The target, a DUF2218 domain-containing protein from Gammaproteobacteria: MSVSSVRIATQDPSRLIRRLCKHWAHKYPVSFDERQGEIQLALGHCLLQAGDGLLDVRLQASDAGQASFFRQVVAEHLQRMAGGETLDFAWRDDEAGIASGEGKD

The starting binder, a nanobody numbered sequentially along its chain: QVQLVESGGGLVQAGGSLRLSCAASGFRESITFMAWFRRAPGKEREFVAAIVLSTGTTYYADSVKGRFTISRDHAKNTVSLQMNSLRPEDTAVYYCAAFVYKKTGSGENLFDDYWGQGTRVTVSA

Folding the sequences together gives this model.
């Protein structure tokens, strides 16, 4: 199990959650609200969390090779859904699913 | 209409090789990625390999890395999966997928994923 995570600066994280989740809802199990989203894709499990000007994304895939493709797919979807806003993707690859999102920075 | 046709499946002994092919037709938009997935009996569909058609960048599941090679063919929107050193655990139905960028009438950009019907690969011990 490979875990990838990223914190994305964005003006409207809830809108990105909504658009991404609605996009995949016709094919995959999806649940979401204004602050979080969850999508079970063929490539793995995608978790989204809205913060103040931030979108936290966590991807879970069965191995590192699948995780690489999963990151590419999710990043391209989010960038296209951001309209004119340029998103910065600095992915972190964590084997143990360690998300350092305890609000230290 | 949009069509993905897989071929090349069959029965092979462990240690053998097979070459799968997938041809995509009927697409008005450019295909961004093409990929192979597989489903073994009683298991969930799992990723095998993918390629970015414009750049040739490839991705592999860890279980097939070094044994399988995805490549673009000269024919438009056609990819191959060369499967070497096959093992009984590679037995599955192999599906081709195409990920396509679409523009909507509202200017909204959507990816859509299309799937073939699959080709069966059986690897005997």
């Amino acid at each position: 199990m490979s875990v990838s995570s990223v914190r994305i600066a964005t003006q409207d994280p809830s809108r990105l959650i909504r658009r991404l989740c609605k996009h995949w809802a016709h094919k995959y199990p999806v649940s979401f609200d204004e602050r979080q989203g969850e999508i079970q894709l063929a490539l793995g499990h995608c978790l989204l969390q809205a913060g103040d000007g931030l979108l936290d994304v966590r991807l879970q895939a069965s191995d590192a090779g699948q995780a690489s493709f999963f990151r590419q797919v999710v990043a391209e979807h989010l960038q296209r859904m951001a309209g004119g806003e340029t998103l910065d993707f600095a992915w972190r690859d964590d084997e143990a699913g360690i998300a350092s999102g305890e609000g230290k920075d | 209409q949009v069509q993905l046709v897989e071929s090349g499946g069959g029965l092979v002994q462990a240690g053998g090789s097979l070459r799968l092919s997938c041809a995509a037709s009927g697409f008005r938009e450019s295909i961004t990625f093409m990929a192979w997935f597989r489903r073994a009996p009683g298991k969930e569909r799992e990723f095998v390999a993918a390629i970015v058609l414009s750049t040739g960048t490839t991705y592999y599941a860890d279980s097939v890395k070094g044994r399988f090679t995805i490549s673009r063919d000269h024919a438009k929107n056609t990819v191959s999966l060369q499967m070497n050193s096959l093992r009984p655990e590679d037995t599955a139905v192999y599906y081709c997928a195409a990920f396509v960028y679409k523009k909507t009438g509202s200017g909204e950009n959507l990816f859509d994923d299309y799937w073939g019907q699959g080709t069966r690969v059986t690897v005997s011990a």

The site is mostly helical. Binder F33, A35, F47, A50, Y59 and F99 surround target F69, while framework F37 covers target A42 and L43. CDR3 meets a basic stretch of the target that includes R19, K27 and R80, with acidic E76 nearby. All structures and binding outcomes here are computed, not measured.

## Trial 1

Upon A50M/Y59I/D113I, the complex is predicted to form far less readily. In CDR2, A50 and Y59 originally lie against target F69, and in CDR3, D113 bonds to target K27 and Y28. The variant has no reliable pose, but methionine may crowd target F69, and isoleucine cannot replace aspartate's polar bonds.

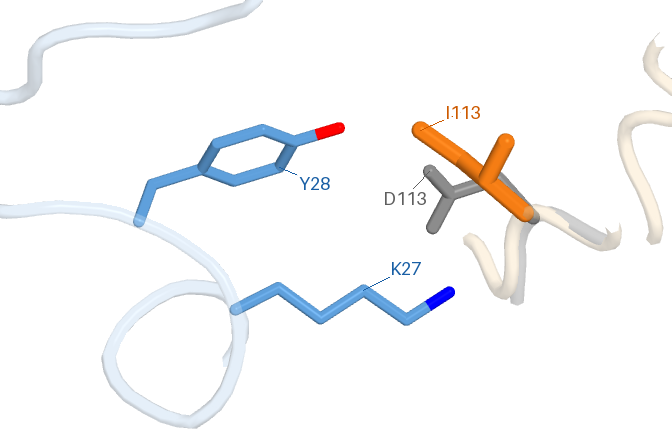
D113I laid onto the earlier pose by target K27 and Y28, with the old side chain gray, the new orange and target residues blue. In every panel, a dashed line is a polar contact in that particular model; only those that persist from model to model count as bonds in the text.

## Trial 2

The F33M/Y59I/Y114E mutant should bind far less avidly than the running best. It removes two rings that contact target F69, whereas binder Y114 has no lasting contact to lose. Lost aromatic packing is a plausible cause, though the variant cannot be placed confidently.

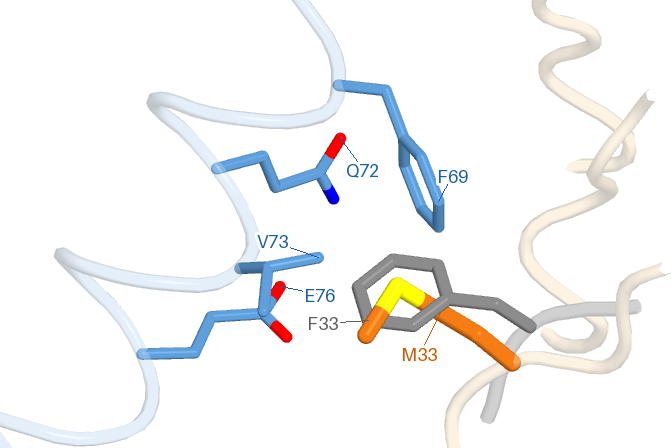
F33M beside target F69, Q72, V73 and E76.

## Trial 3

For the F99G/L110V/D112S variant, predicted affinity declines steeply, and no dependable pose emerges. Within CDR3, glycine removes a ring from beside target F69, and serine removes the charge paired with target K27. Either could matter more than changing binder L110, which lacks a steady partner.

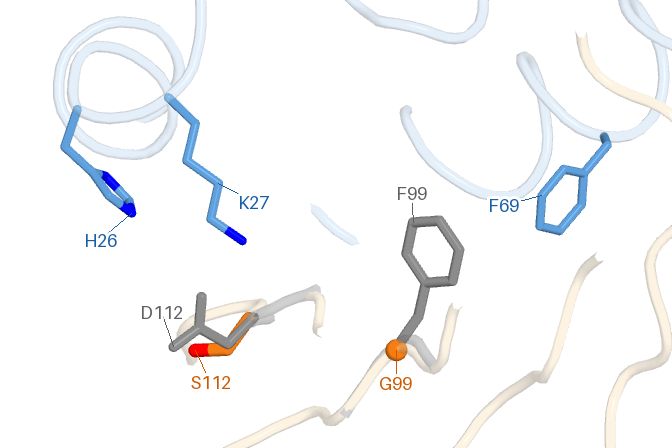
D112S and F99G on the earlier pose, with target H26, K27 and F69.

## Trial 4

The binder is changed by F99Y/Y101H/D113N, and severe impairment of binding is predicted. The original residues meet target F69, R80 and K27, respectively. The new arrangement is uncertain, but even these conservative edits could bury a hydroxyl and forfeit a salt bridge.

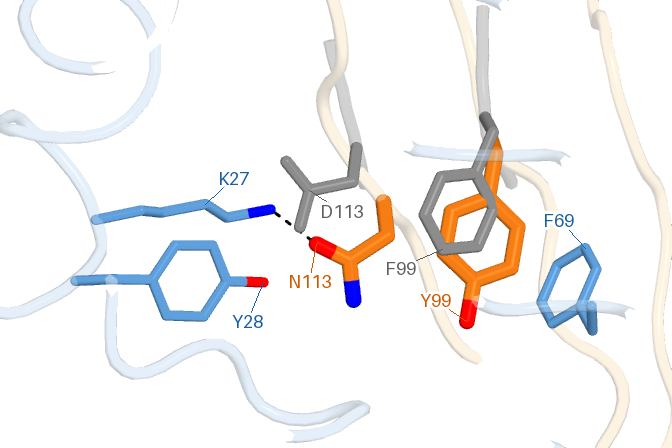
D113N and F99Y with target K27, Y28 and F69.

## Trial 5

Upon V52R/K102E, the modelled complex forms more readily, and both edits enter the running best. Neither original residue holds a steady contact. In CDR2, R52 now makes a salt bridge to target E76, while binder E102 stays free. Binder Y101 and F111 gain hydrogen bonds to target E76 and H77, respectively, although binder F33 leaves that glutamate. The new charge pair probably helps, but is not tested alone.

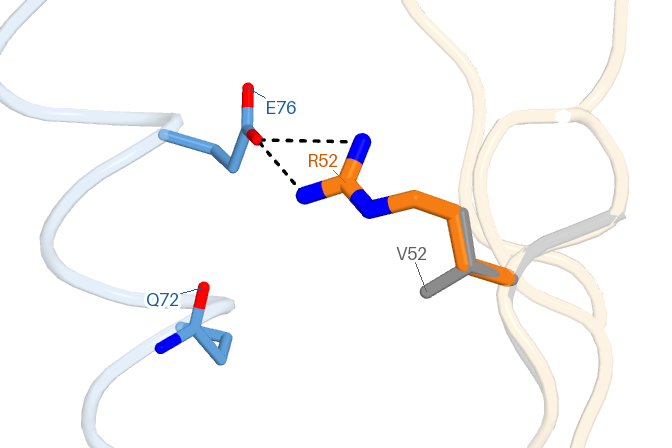
V52R beside target Q72 and E76.

## Trial 6

The Y101K/L110K/D113Y mutant should bind much less avidly than the running best. It replaces Y101, hydrogen-bonded to target E76; L110, which grazes target H23; and D113, paired with target K27. No trustworthy pose results. Adding two lysines and removing an acid probably suits this basic surface poorly.

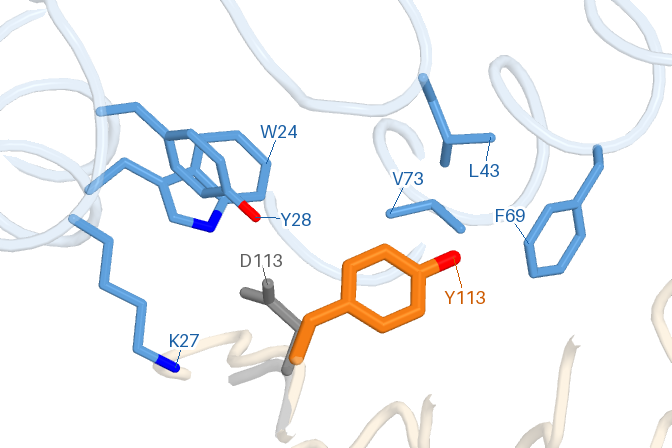
D113Y on the earlier pose, near target W24, K27 and Y28.

## Trial 7

For the F33L/E108Y/F111R variant, computed affinity falls sharply, leaving the pose unresolved. Beforehand, binder F33 touches target F69, binder E108 pairs with target R19, and binder F111 rests on target V73, E76 and H77. Arginine may be hard to bury in place of that last ring, especially near target R80.

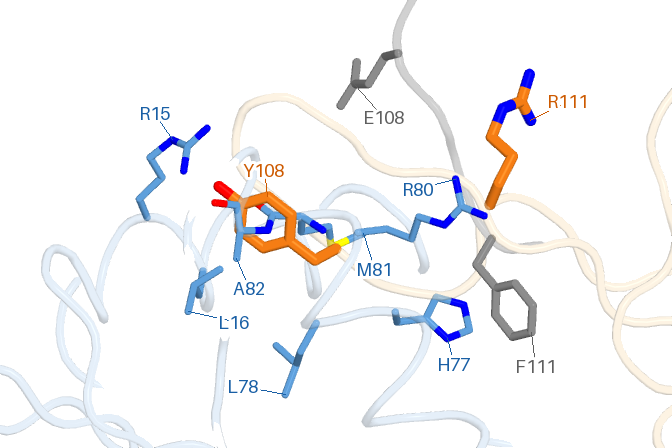
E108Y and F111R on the earlier pose, with target residues including R15, H77 and R80.

## Trial 8

The edits are L110H/D112R, and the predicted result is impaired binding. Binder D112 originally lies against target H23 and pairs with target K27. Neither new residue keeps a steady contact, and packing is lost at target A42, V73 and Y28. Reversing a charge beside a lysine is the likelier cause.

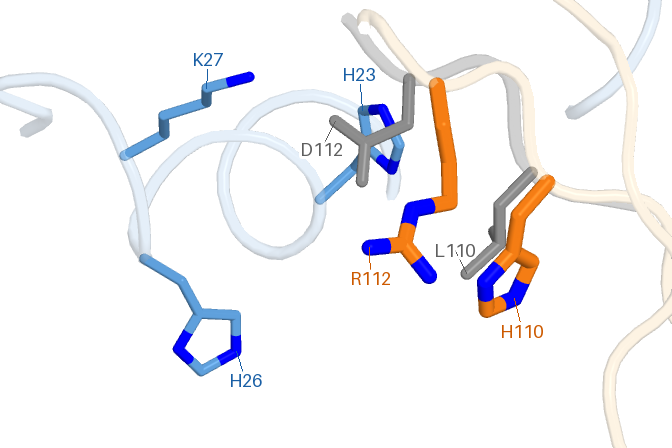
D112R and L110H near target H23, H26 and K27.

## Trial 9

Upon A35L/D112L/D113T, the complex is expected to form far less readily. Both acids that pair with target K27 disappear, and leucine may overfill the space where CDR1's A35 meets target F69. Without a credible pose, both explanations remain tentative.

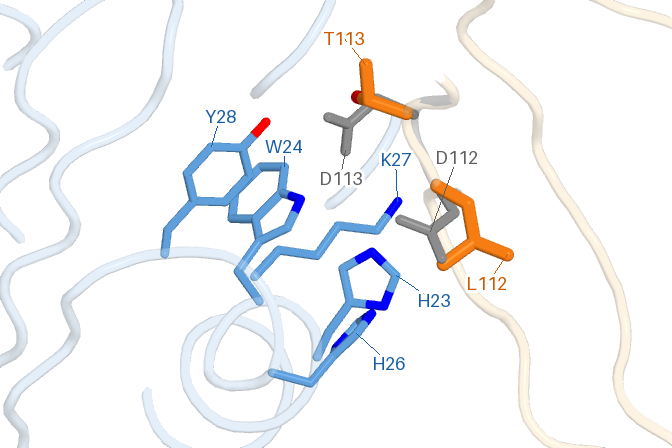
D113T and D112L on the earlier pose, near target H23, K27 and Y28.

## Trial 10

The F33M/F111H mutant should bind far less avidly than the running best, and its placement is uncertain. Methionine removes a ring from beside target F69, while histidine puts polar atoms where binder F111 meets target V73, E76 and H77. Both may weaken nonpolar packing.

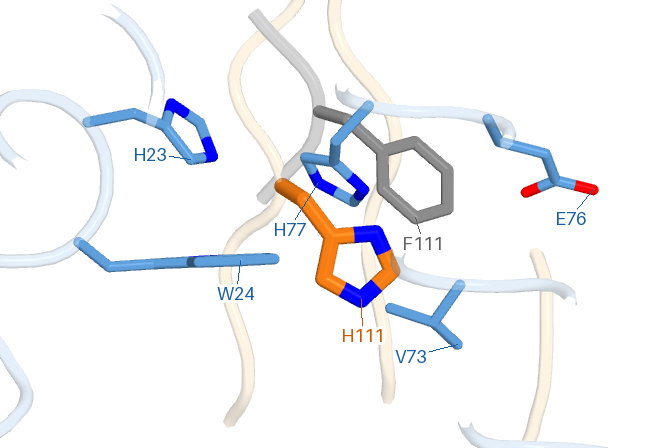
F111H among target H23, W24, V73, E76 and H77.

## Trial 11

For the Y59D/F99M/F111Y variant, predicted affinity drops greatly, with no convincing pose. Binder Y59 and F99 both flank target F69, so replacing them probably opens its aromatic enclosure. Tyrosine at binder position 111 also adds a hydroxyl that may lack a partner.

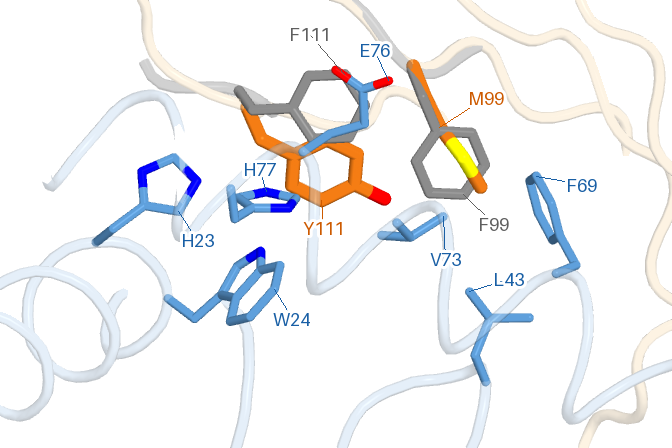
F111Y and F99M on the earlier pose, with target residues including F69, V73 and H77.

## Trial 12

The binder takes F33H/Y101N/D113G, and a large impairment follows in modelled binding. Binder H33 still meets target F69, and binder N101 trades hydrogen bonds with target E76 for one with R80. Binder G113, however, only brushes target K27. The pose shifts and binder D112 loses its salt bridge too, suggesting that position 113 anchors the loop.

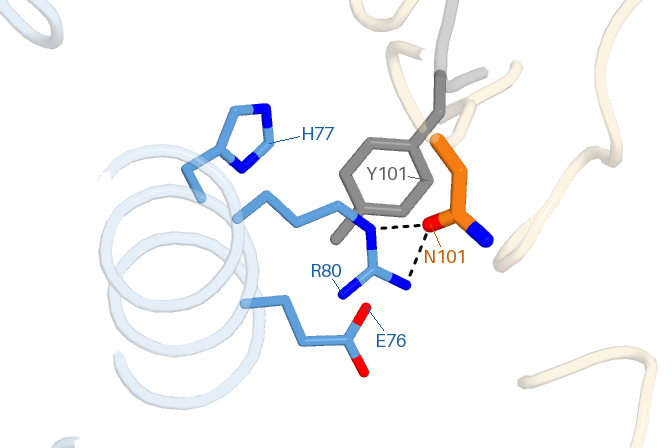
Y101N beside target E76, H77 and R80.

## Trial 13

Upon N109P/F111V/D113E, the complex is predicted to form more readily, making this the running best. Proline settles against target R80, which asparagine only grazed. Valine covers less surface but keeps contact with target H77 and a backbone bond to target H23. Glutamate retains hydrogen bonds to target K27 and Y28, without the salt bridge.

Binder Y101 also loses its bonds to target E76, so contacts alone explain the gain poorly. Proline may stiffen CDR3 in a useful shape.

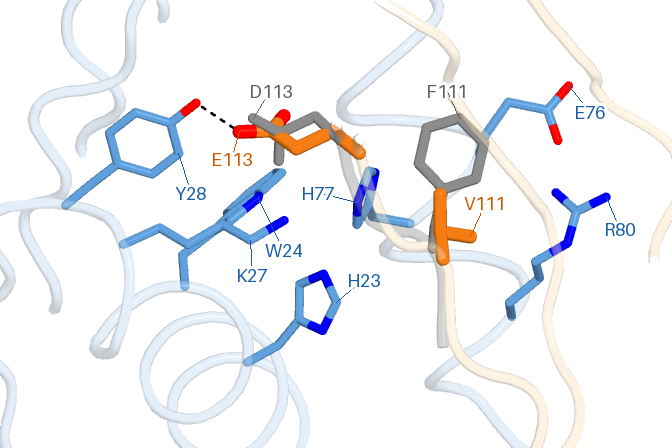
D113E and F111V with target residues including H23, K27, Y28 and H77.

## Trial 14

The R52L/V111I/D112I mutant should bind less avidly than the running best. Leucine gives up the salt bridge to target E76 and merely skims Q72. Binder I112 loses aspartate's faint contact with target H23, and binder P109 leaves target R80. Binder I111 packs more widely than valine, apparently without making up for these losses.

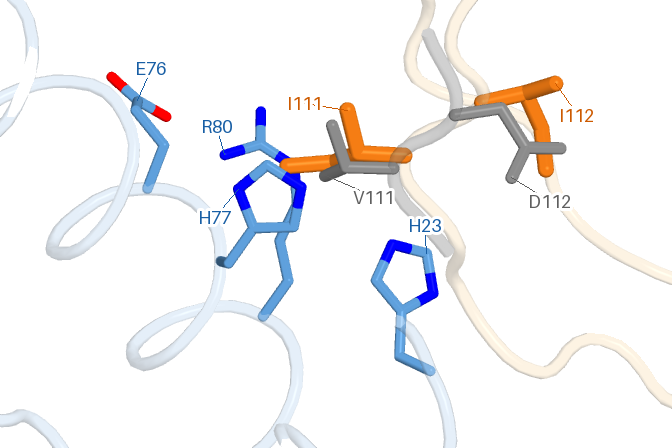
V111I and D112I near target H23, E76, H77 and R80.

## Trial 15

For the E108Q/E113I variant, computed affinity declines. Glutamine loses the salt bridge to target R19. Isoleucine preserves the backbone bond to target K27, but neither bonds to nor rests against target Y28. The result fits a preference for acids facing this basic region.

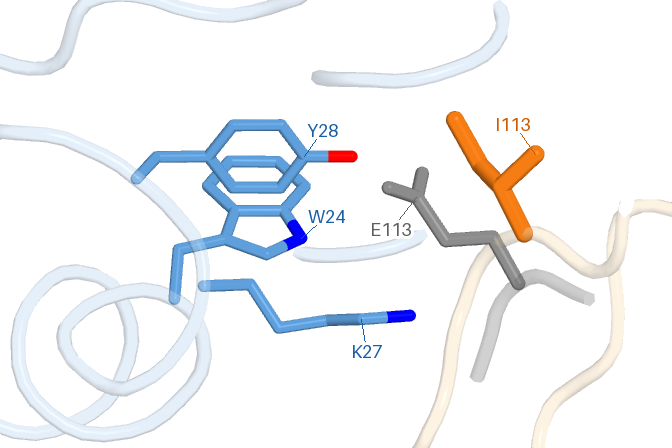
E113I beside target W24, K27 and Y28.

## Trial 16

The binder is changed by T32I/F99W/T104D. A large enhancement of binding is predicted, and all three edits are kept. In CDR1, I32 reaches target E76, where threonine had no steady contact. Tryptophan sets a broader ring against the same target F69 and V73, and binder D104 newly grazes target R19.

Binder F33 gains packing on target V73, and binder R52 and Y101 gain hydrogen bonds to target Q72 and E76, respectively, although binder E108 loses its salt bridge. A closer fit along this helix may explain the gain, which cannot be assigned to one edit.

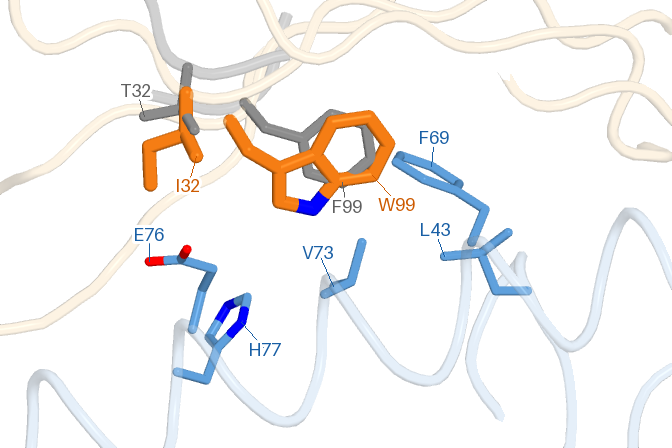
F99W and T32I with target L43, F69, V73, E76 and H77.

## The final design

The overall best carries T32I/V52R/F99W/K102E/T104D/N109P/F111V/D113E. Its interface is modelled with confidence, and it is predicted to bind far better than the start.

Its sequence: QVQLVESGGGLVQAGGSLRLSCAASGFRESIIFMAWFRRAPGKEREFVAAIRLSTGTTYYADSVKGRFTISRDHAKNTVSLQMNSLRPEDTAVYYCAAWVYEKDGSGEPLVDEYWGQGTRVTVSA

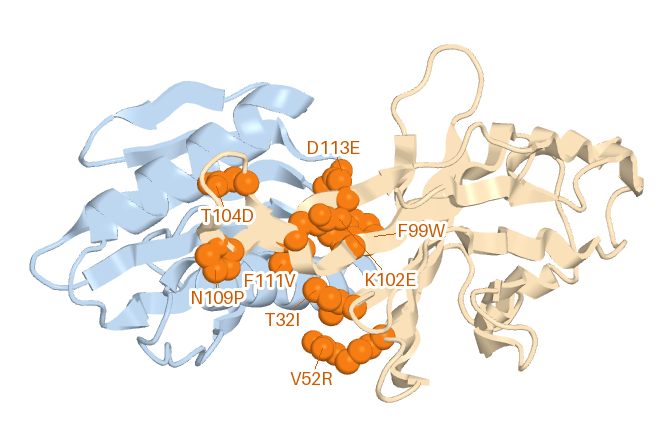
The final complex, with the target pale blue, the binder pale orange and side chains that differ from the start as orange spheres.

## What the target wants

The predictions favor an aromatic enclosure for target F69, built from binder F33, F47, Y59 and W99, with small A35 and A50. Beside it, they favor binder R52 and Y101 as polar partners for target E76, with I32 adding packing.

Along CDR3, they favor proline at 109 against target R80, a nonpolar residue such as valine at 111 against target H77, and acids at 112 and 113 facing target K27 and Y28.

They disfavor stripping rings from around target F69, placing polar side chains at binder position 111, removing those CDR3 acids, or adding positive charge opposite the basic stretch. Because every trial combines edits, each preference for a single position remains an inference.